# Mutating a minibinder against a PPOX class enzyme

The target was a PPOX class probable F420-dependent enzyme from Actinomycetes.

Target sequence: MTALSPAVRAFLDRPNYAVLCTLNPDGSPQASMMWVGRDGDDLLFSTVAGRRKERNMRRDPRVTVVVSDRADPEVYVEVRGTATISEEGGRELDDALSWKYDGKAAGADAPGAVRVVVRITPTKVLGRVA

Starting binder: MDKEERERRYRKTLYLFIQALANVKDDDDFSPRTRKMIAEFLKNWVKHEIKELEKIEGEEFDIDEFEKEYFKESKEARAILKSIIKS

Here is the predicted structure of the unmutated complex.
């Protein structure tokens, strides 16, 4: 297990895009773009319950996250970890991420939607941040 | 980072970014405007990684080999790669 260095933490706090890779039932990867947040050494994502990525993580919590610098493709972090999902705080996290990446409050979810927080506890961190 | 390690990293991230690009058009977590911004970012990133792979390998990127190895004959992944390389 690897804690996040100060440089990696700073990199994750900038509005760089993350690609989240989850495992489908057949073991193949499913990748999608996500806005990423951080709480200490944990990565945070917001999504809606019922999406394939959310169902995948509930079944098999192993994930990989690749975060790339928006301006310099040679700067990146790959985080391998395990996901845990909570239904508390999802709207707050969505709003915080919207401010971080888009500079405005998050839009409303569809009626009846349950917005969840995905917390990823890193088990391995790779990459180069300068 | 040695040549083999750099090549492996680029091929892995290329695979993930192409998959994310294929999925973004239907990703209801984002507004249509945000989906468009994400797609532009991913296209540029994939194009960059293909160019870096060509520098490392000293030859043109082999779409057929990559698609068969990573996507198991996906027509969508193939079309994305062709479009990006020609742009």
């Amino acid at each position: 297990m690897t804690a996040l260095s100060p440089a990696v933490r700073a990199f994750l706090d900038r509005p760089n895009y993350a690609v989240l890779c989850t495992l489908n039932p057949d073991g193949s990867p499913q990748a999608s773009m996500m806005w990423v947040g951080r709480d200490g050494d944990d990565l945070l994502f917001s999504t809606v319950a019922g999406r394939r990525k959310e169902r995948n993580m509930r079944r098999d919590p192993r994930v990989t996250v690749v975060v790339s610098d928006r301006a310099d493709p040679e700067v990146y972090v790959e985080v391998r970890g395990t996901a845990t999902i909570s239904e508390e705080g999802g709207r707050e996290l969505d709003d915080a991420l919207s401010w971080k990446y888009d500079g405005k409050a998050a839009g409303a979810d569809a009626p009846g939607a349950v917005r969840v927080v995905v917390r990823i506890t890193p088990t391995k961190v790779l990459g180069r941040v300068a | 980072m040695d040549k083999e390690e750099r090549e492996r990293r680029y091929r892995k991230t290329l695979y993930l970014f192409i998959q994310a690009l294929a999925n973004v058009k239907d990703d209801d977590d984002f507004s249509p405007r945000t989906r468009k911004m994400i797609a532009e970012f991913l296209k540029n990133w994939v194009k960059h990684e293909i160019k870096e792979l060509e520098k490392i390998e000293g030859e043109e990127f082999d779409i057929d080999e990559f698609e068969k190895e990573y996507f198991k004959e996906s027509k969508e992944a193939r079309a994305i790669l062709k479009s990006i390389i020609k742009s």

Every structure and outcome here was computed, and none was measured.

## Glutamine 19 to methionine

Binder Gln19, in the first helix, hydrogen-bonded to the backbone of target Pro29 and Ala31 and rested against Gln30 and Ala31. The methionine form was predicted to perform on a par with the starting design, which remained the working design. Met19 lay against all three residues, so nonpolar contact may have offset the lost bonds.

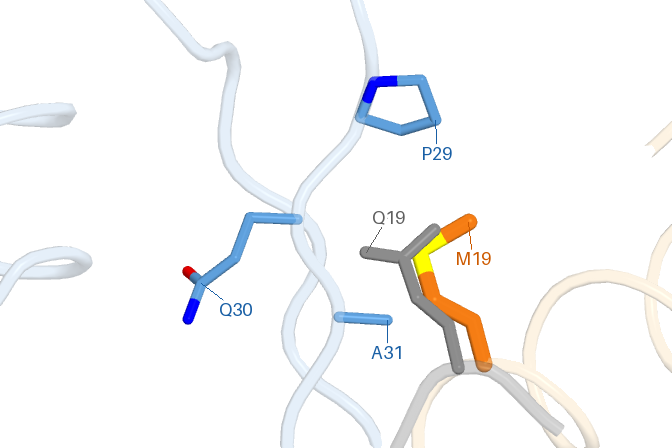
Glutamine 19 to methionine beside target Pro29, Gln30 and Ala31, with the old side chain gray, the new one orange and target residues blue. Here and below, any dashes link polar atoms that lie close in one sampled model; the description keeps to bonds found in a majority of the models.

## Glutamine 19 to isoleucine

The same backbone-bonding glutamine became isoleucine. The modelled interface was plausibly more stable, and the mutation was kept. Ile19 touched target Pro29, Gln30 and Ala31, as methionine had, but its stiffer, branched side chain may have fitted at less cost in flexibility.

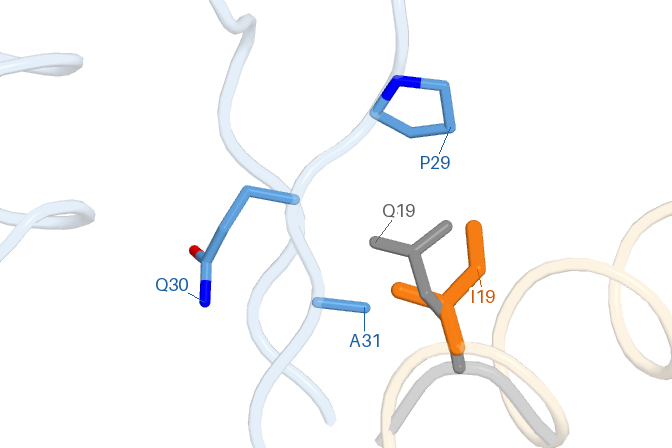
Glutamine 19 to isoleucine beside target Pro29, Gln30 and Ala31.

## Threonine 13 to arginine

Binder Thr13, in the first helix, only grazed target Val66. Swapped into the working design, arginine did not appreciably alter predicted binding and was not adopted. It merely brushed target Val66 and Tyr76, apparently finding no partner for its charge.

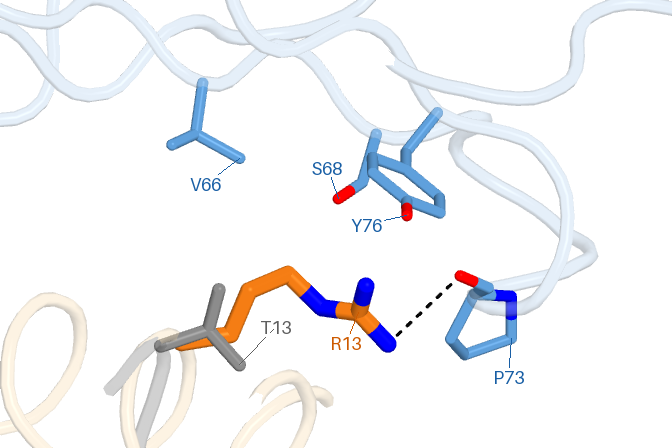
Threonine 13 to arginine near target Val66, Ser68, Pro73 and Tyr76.

## Arginine 9 to valine, leucine 16 to tyrosine

In the first helix, binder Arg9 leaned on target Tyr76, and Leu16 on target Cys21. This variant behaved in the model much like the working design, which stood. Val9 retained the Tyr76 contact, while Tyr16 extended to target Thr64 and Val66. Binder Tyr15 lost target Pro29, so gains and losses may have cancelled.

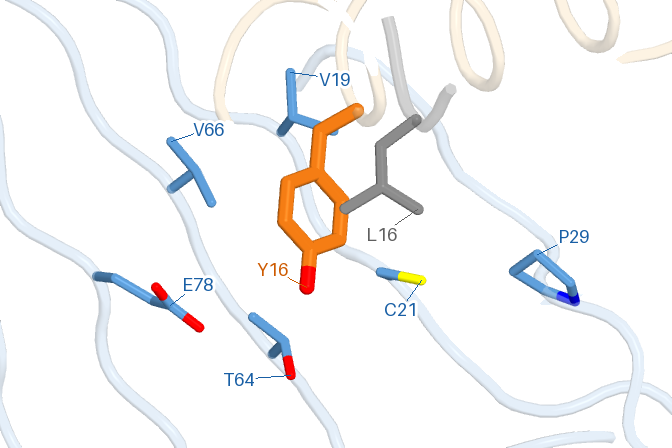
Leucine 16 to tyrosine near target Cys21, Thr64 and Val66.

## Alanine 20 to lysine, phenylalanine 41 to tryptophan

Binder Ala20 sat against target Ala31 and Ser32, while Phe41, in the second helix, met target Tyr17, Met33 and Arg70. With both mutations, predicted engagement was severely impaired, and the pair was dropped. The variant could not be placed reliably on the target. Either larger side chain might have crowded the interface.

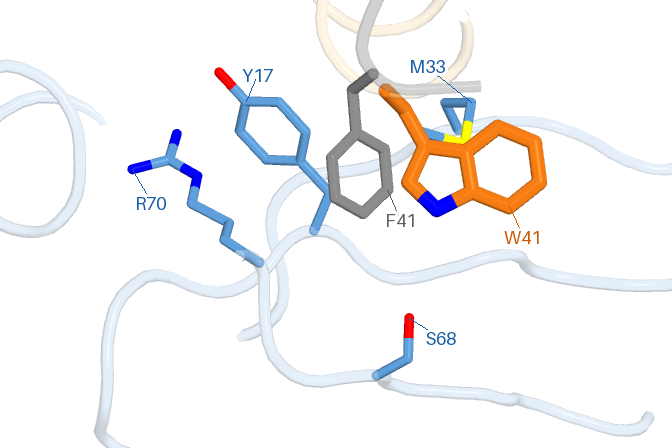
Phenylalanine 41 to tryptophan with target Tyr17, Met33, Ser68 and Arg70.

## Asparagine 44 to arginine

Binder Asn44, in the second helix, had no consistent target contact. The arginine variant outperformed the working design in prediction and replaced it. Arg44 hydrogen-bonded to the backbone of target Arg70, probably because it could span a gap that asparagine could not. Binder Asp29 also gained a salt bridge to target Arg115.

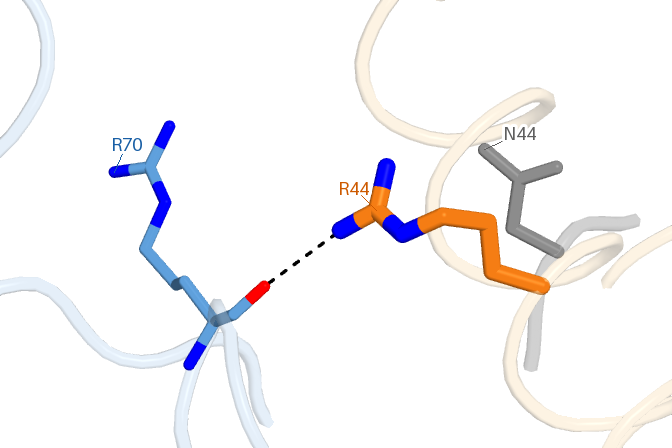
Asparagine 44 to arginine beside target Arg70.

## Arginine 9 to threonine, asparagine 23 to histidine

Binder Arg9 now formed a salt bridge with target Glu74 besides touching Tyr76, and binder Asn23 bonded to the backbone of target Ala31. This form was predicted to perform far worse and was discarded. Thr9 kept only Tyr76, and His23 scarcely reached target Gln30 and Ala31. Either lost polar interaction could have contributed.

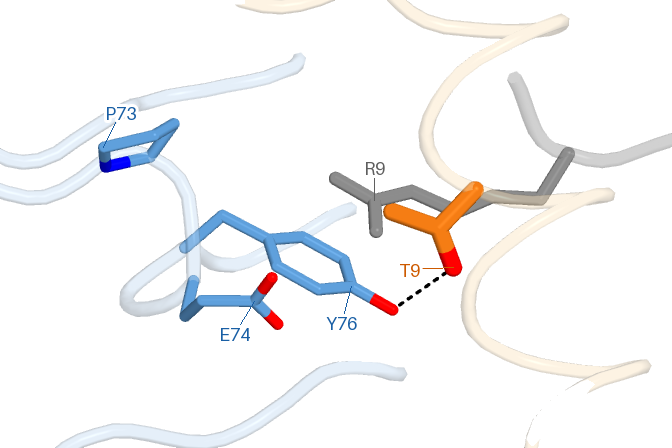
Arginine 9 to threonine near target Pro73, Glu74 and Tyr76.

## Arginine 9 to leucine, tyrosine 15 to alanine

Binder Arg9 engaged target Glu74 and Tyr76, while Tyr15, on the same helix, covered target Pro29. The modelled interface after both mutations was much less stable, so neither was kept. Leu9 touched Tyr76 without the salt bridge, and Ala15 had no lasting contact. Removing the ring from the proline may have mattered, although its effect was not isolated.

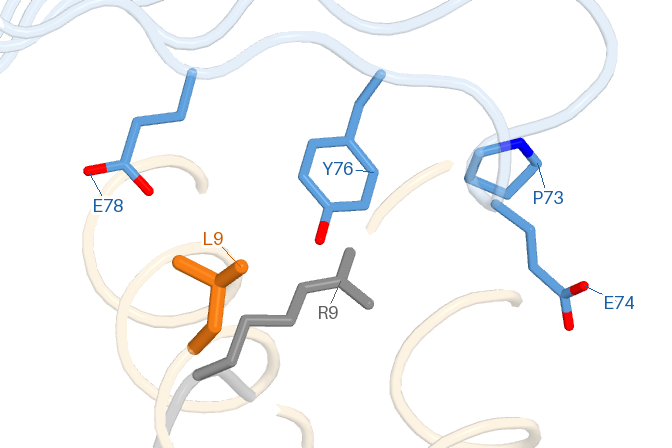
Arginine 9 to leucine near target Pro73, Glu74, Tyr76 and Glu78.

## Aspartate 29 to glutamate, methionine 37 to glutamate

Binder Asp29, in the loop between the first two helices, formed salt bridges with target Arg51 and Arg115. Binder Met37 skimmed target Tyr17 and Arg70. Together the mutations boosted predicted binding, and both were carried forward.

Glu29 kept both bridges and also lay against Arg51, which gained a further bridge from binder Asp28. Glu37 only brushed Tyr17. The longer loop acid may have suited this basic patch, but credit belonged to the pair.

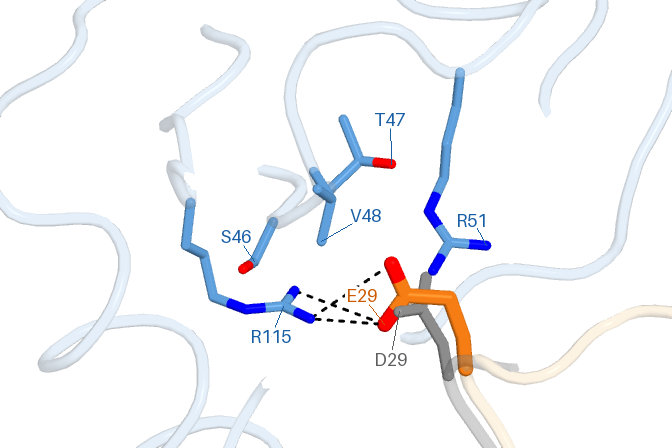
Aspartate 29 to glutamate near target Thr47, Arg51 and Arg115.

## Phenylalanine 41 to tyrosine

Binder Phe41 rested on target Tyr17 and Met33. The tyrosine variant behaved as a compromised binder in the model and was set aside. Tyr41 retained both contacts and added a hydrogen bond to the backbone of target Ser68. That bond may not have repaid the cost of taking a hydroxyl out of water.

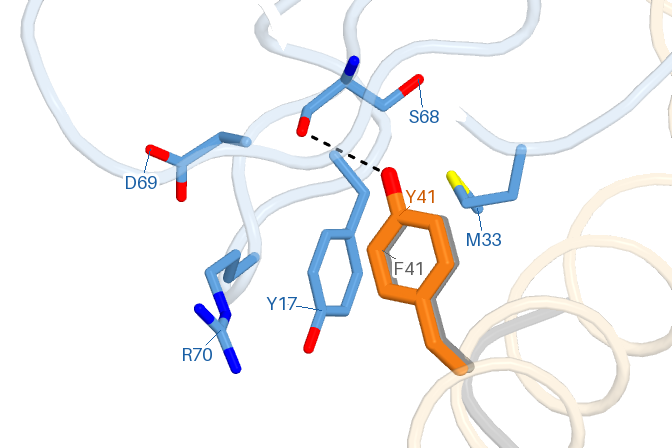
Phenylalanine 41 to tyrosine near target Tyr17, Met33 and Ser68.

## Phenylalanine 17 to leucine

Binder Phe17, in the first helix, covered target Val19 and Val66. With leucine, engagement was expected to be greatly impaired, so phenylalanine stayed. Leu17 hardly reached Val19, and binder Thr13 and Arg44 lost their contacts with target Val66 and Arg70, respectively. Leucine was probably too small for this nonpolar patch.

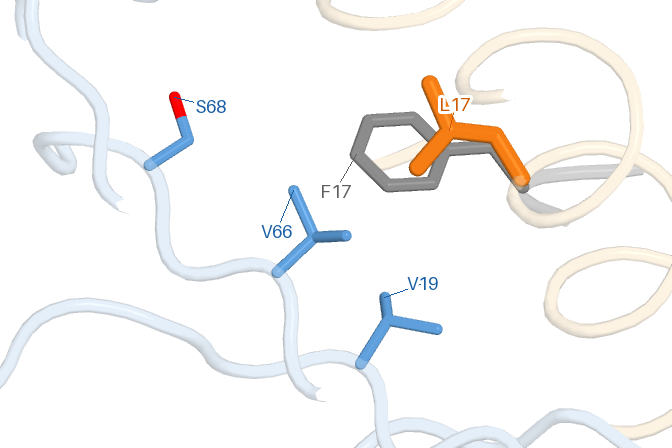
Phenylalanine 17 to leucine near target Val19, Val66 and Ser68.

## Arginine 9 to tyrosine, isoleucine 19 to serine

Binder Arg9 contacted target Glu74 and Tyr76, and Ile19 lay on target Pro29 and Ala31. In prediction, the pair fell far short of the working design and was rejected. Tyr9 kept only Tyr76, while Ser19 just grazed Ala31. Serine plausibly left the isoleucine's site underfilled, though the position 9 mutation could share responsibility.

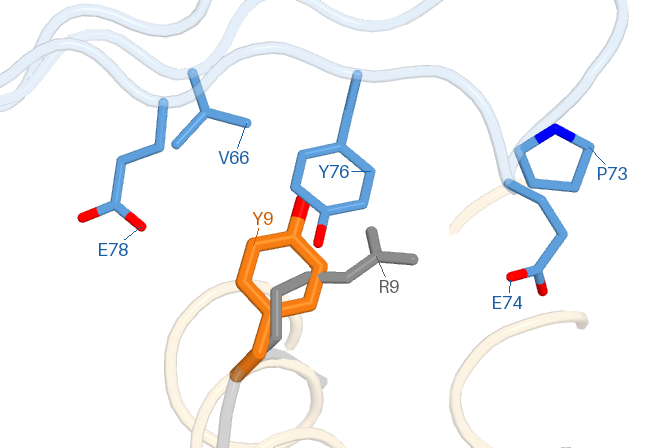
Arginine 9 to tyrosine near target Pro73, Glu74, Tyr76 and Glu78.

## Glutamate 52 to phenylalanine

Binder Glu52, in the second helix, sat near the like charge of target Glu74. The phenylalanine form was predicted to perform much worse and was not retained. Phe52 lay against Glu74, but binder Tyr10 lost its hydrogen bond to that residue. Salt bridges from binder Lys12 to target Glu78 and binder Asp28 to target Arg51 also disappeared. The ring may have disturbed the fit enough to outweigh any relief of repulsion.

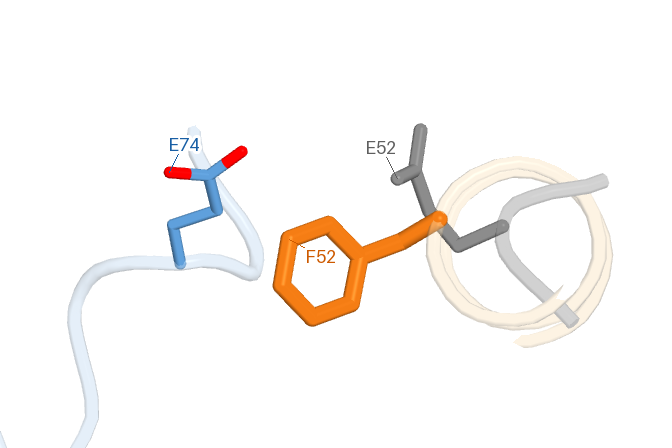
Glutamate 52 to phenylalanine beside target Glu74.

## Tyrosine 10 to valine, phenylalanine 17 to histidine

Binder Tyr10, in the first helix, touched and hydrogen-bonded to target Glu74, while Phe17 covered target Val19 and Val66. The resulting interface was far less stable in the model, and the working design stood. Val10 made no consistent contact, and His17 only skimmed target Val19 and Ser68. Given the leucine result, losing Phe17 could have been enough to explain the decline.

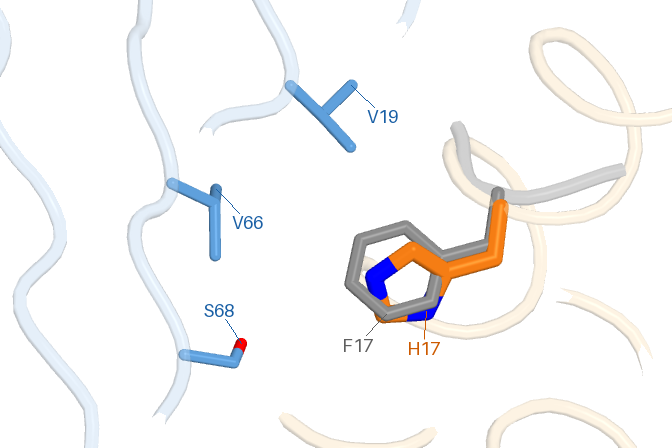
Phenylalanine 17 to histidine near target Val19, Val66 and Ser68.

## Threonine 34 to glutamine, tryptophan 45 to asparagine

In the second helix, binder Thr34 grazed target Asp102, and Trp45 spread along the target from Ser68 to Pro73. Swapped in together, the mutations boosted predicted binding and joined the working design.

Gln34 hydrogen-bonded to Asp102, whereas Asn45 only brushed Ser68 and Pro73. Binder Phe41 gained target Arg70 and lost Met33. The new bond may have helped, or tryptophan may have suited that largely polar stretch poorly despite its broad contact.

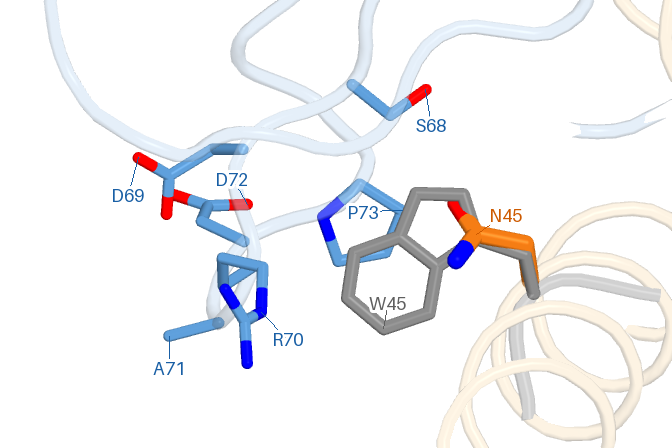
Tryptophan 45 to asparagine beside target Ser68, Asp69, Arg70 and Pro73.

## Histidine 48 to phenylalanine

Binder His48, in the second helix, rested on target Pro73 and Glu74 and hydrogen-bonded to the latter. The variant behaved as a roughly equivalent binder in prediction and was not adopted. Phe48 touched both residues without the bond, and binder Arg9 and Tyr10 also let go of Glu74. Those polar links were apparently dispensable here.

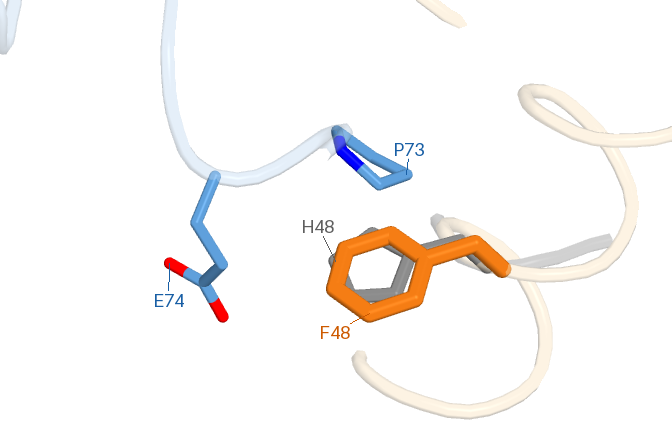
Histidine 48 to phenylalanine beside target Pro73 and Glu74.

## Tyrosine 10 to histidine

Binder Tyr10 still lay against target Glu74 and hydrogen-bonded to it. With histidine, predicted engagement was largely preserved, and the working design was left unchanged. His10 had no stable contact, and binder Arg9 lost its bridge to Glu74. New hydrogen bonds from Arg9 to target Tyr76 and binder Asn45 to target Ser68 may have compensated.

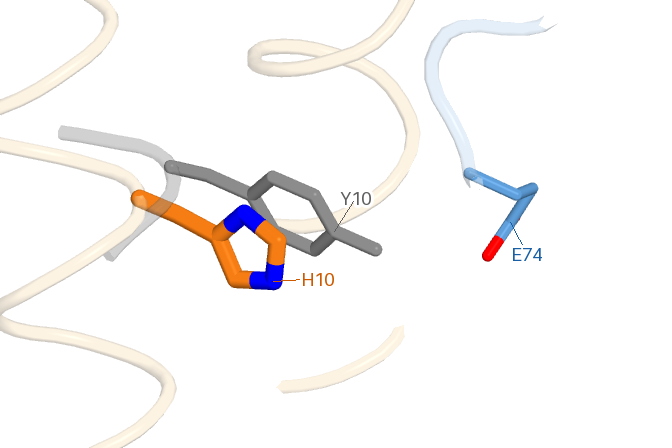
Tyrosine 10 to histidine near target Glu74.

## The resulting design

The best design carried Ile19, Glu29, Gln34, Glu37, Arg44 and Asn45. It was predicted to bind far better than the starting design, with a confidently modelled interface.

Final binder: MDKEERERRYRKTLYLFIIALANVKDDDEFSPRQRKEIAEFLKRNVKHEIKELEKIEGEEFDIDEFEKEYFKESKEARAILKSIIKS

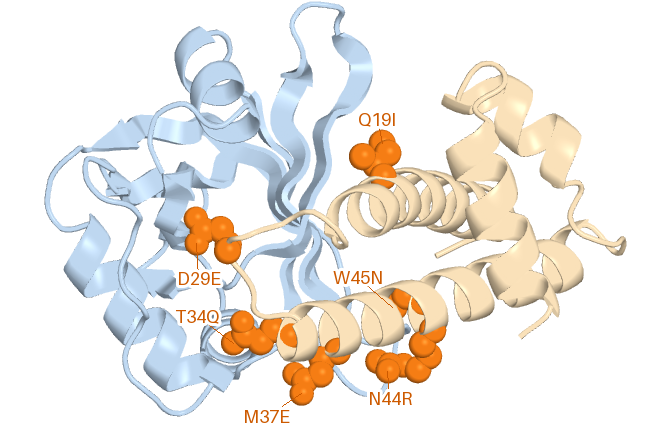
The final complex, with the target pale blue, the binder pale orange and side chains that differ from the start as orange spheres.

## What this target wants from a binder

The predictions favored a nonpolar core: binder Phe17 over target Val19 and Val66, Ile19 against target Pro29 and Ala31, and Phe41 on target Tyr17. Binder Phe30 and Ile38 covered target Met33 but were never varied. Binder Tyr15, Ala20 and Asn23 seemed worth keeping, although each was changed only in a pair.

Around that core, the predictions favored Arg44 reaching the backbone of target Arg70 and an acidic binder loop facing target Arg51 and Arg115. Gln34, bonded to target Asp102, was favored together with the smaller Asn45. Individual bonds to target Glu74 appeared negotiable, including the bridge from binder Arg9.

The predictions argued against shrinking binder Phe17, adding a hydroxyl to Phe41, enlarging positions 20 and 41 together, or replacing Glu52 with phenylalanine. An added hydrogen bond or a removed repulsion did not guarantee better predicted binding.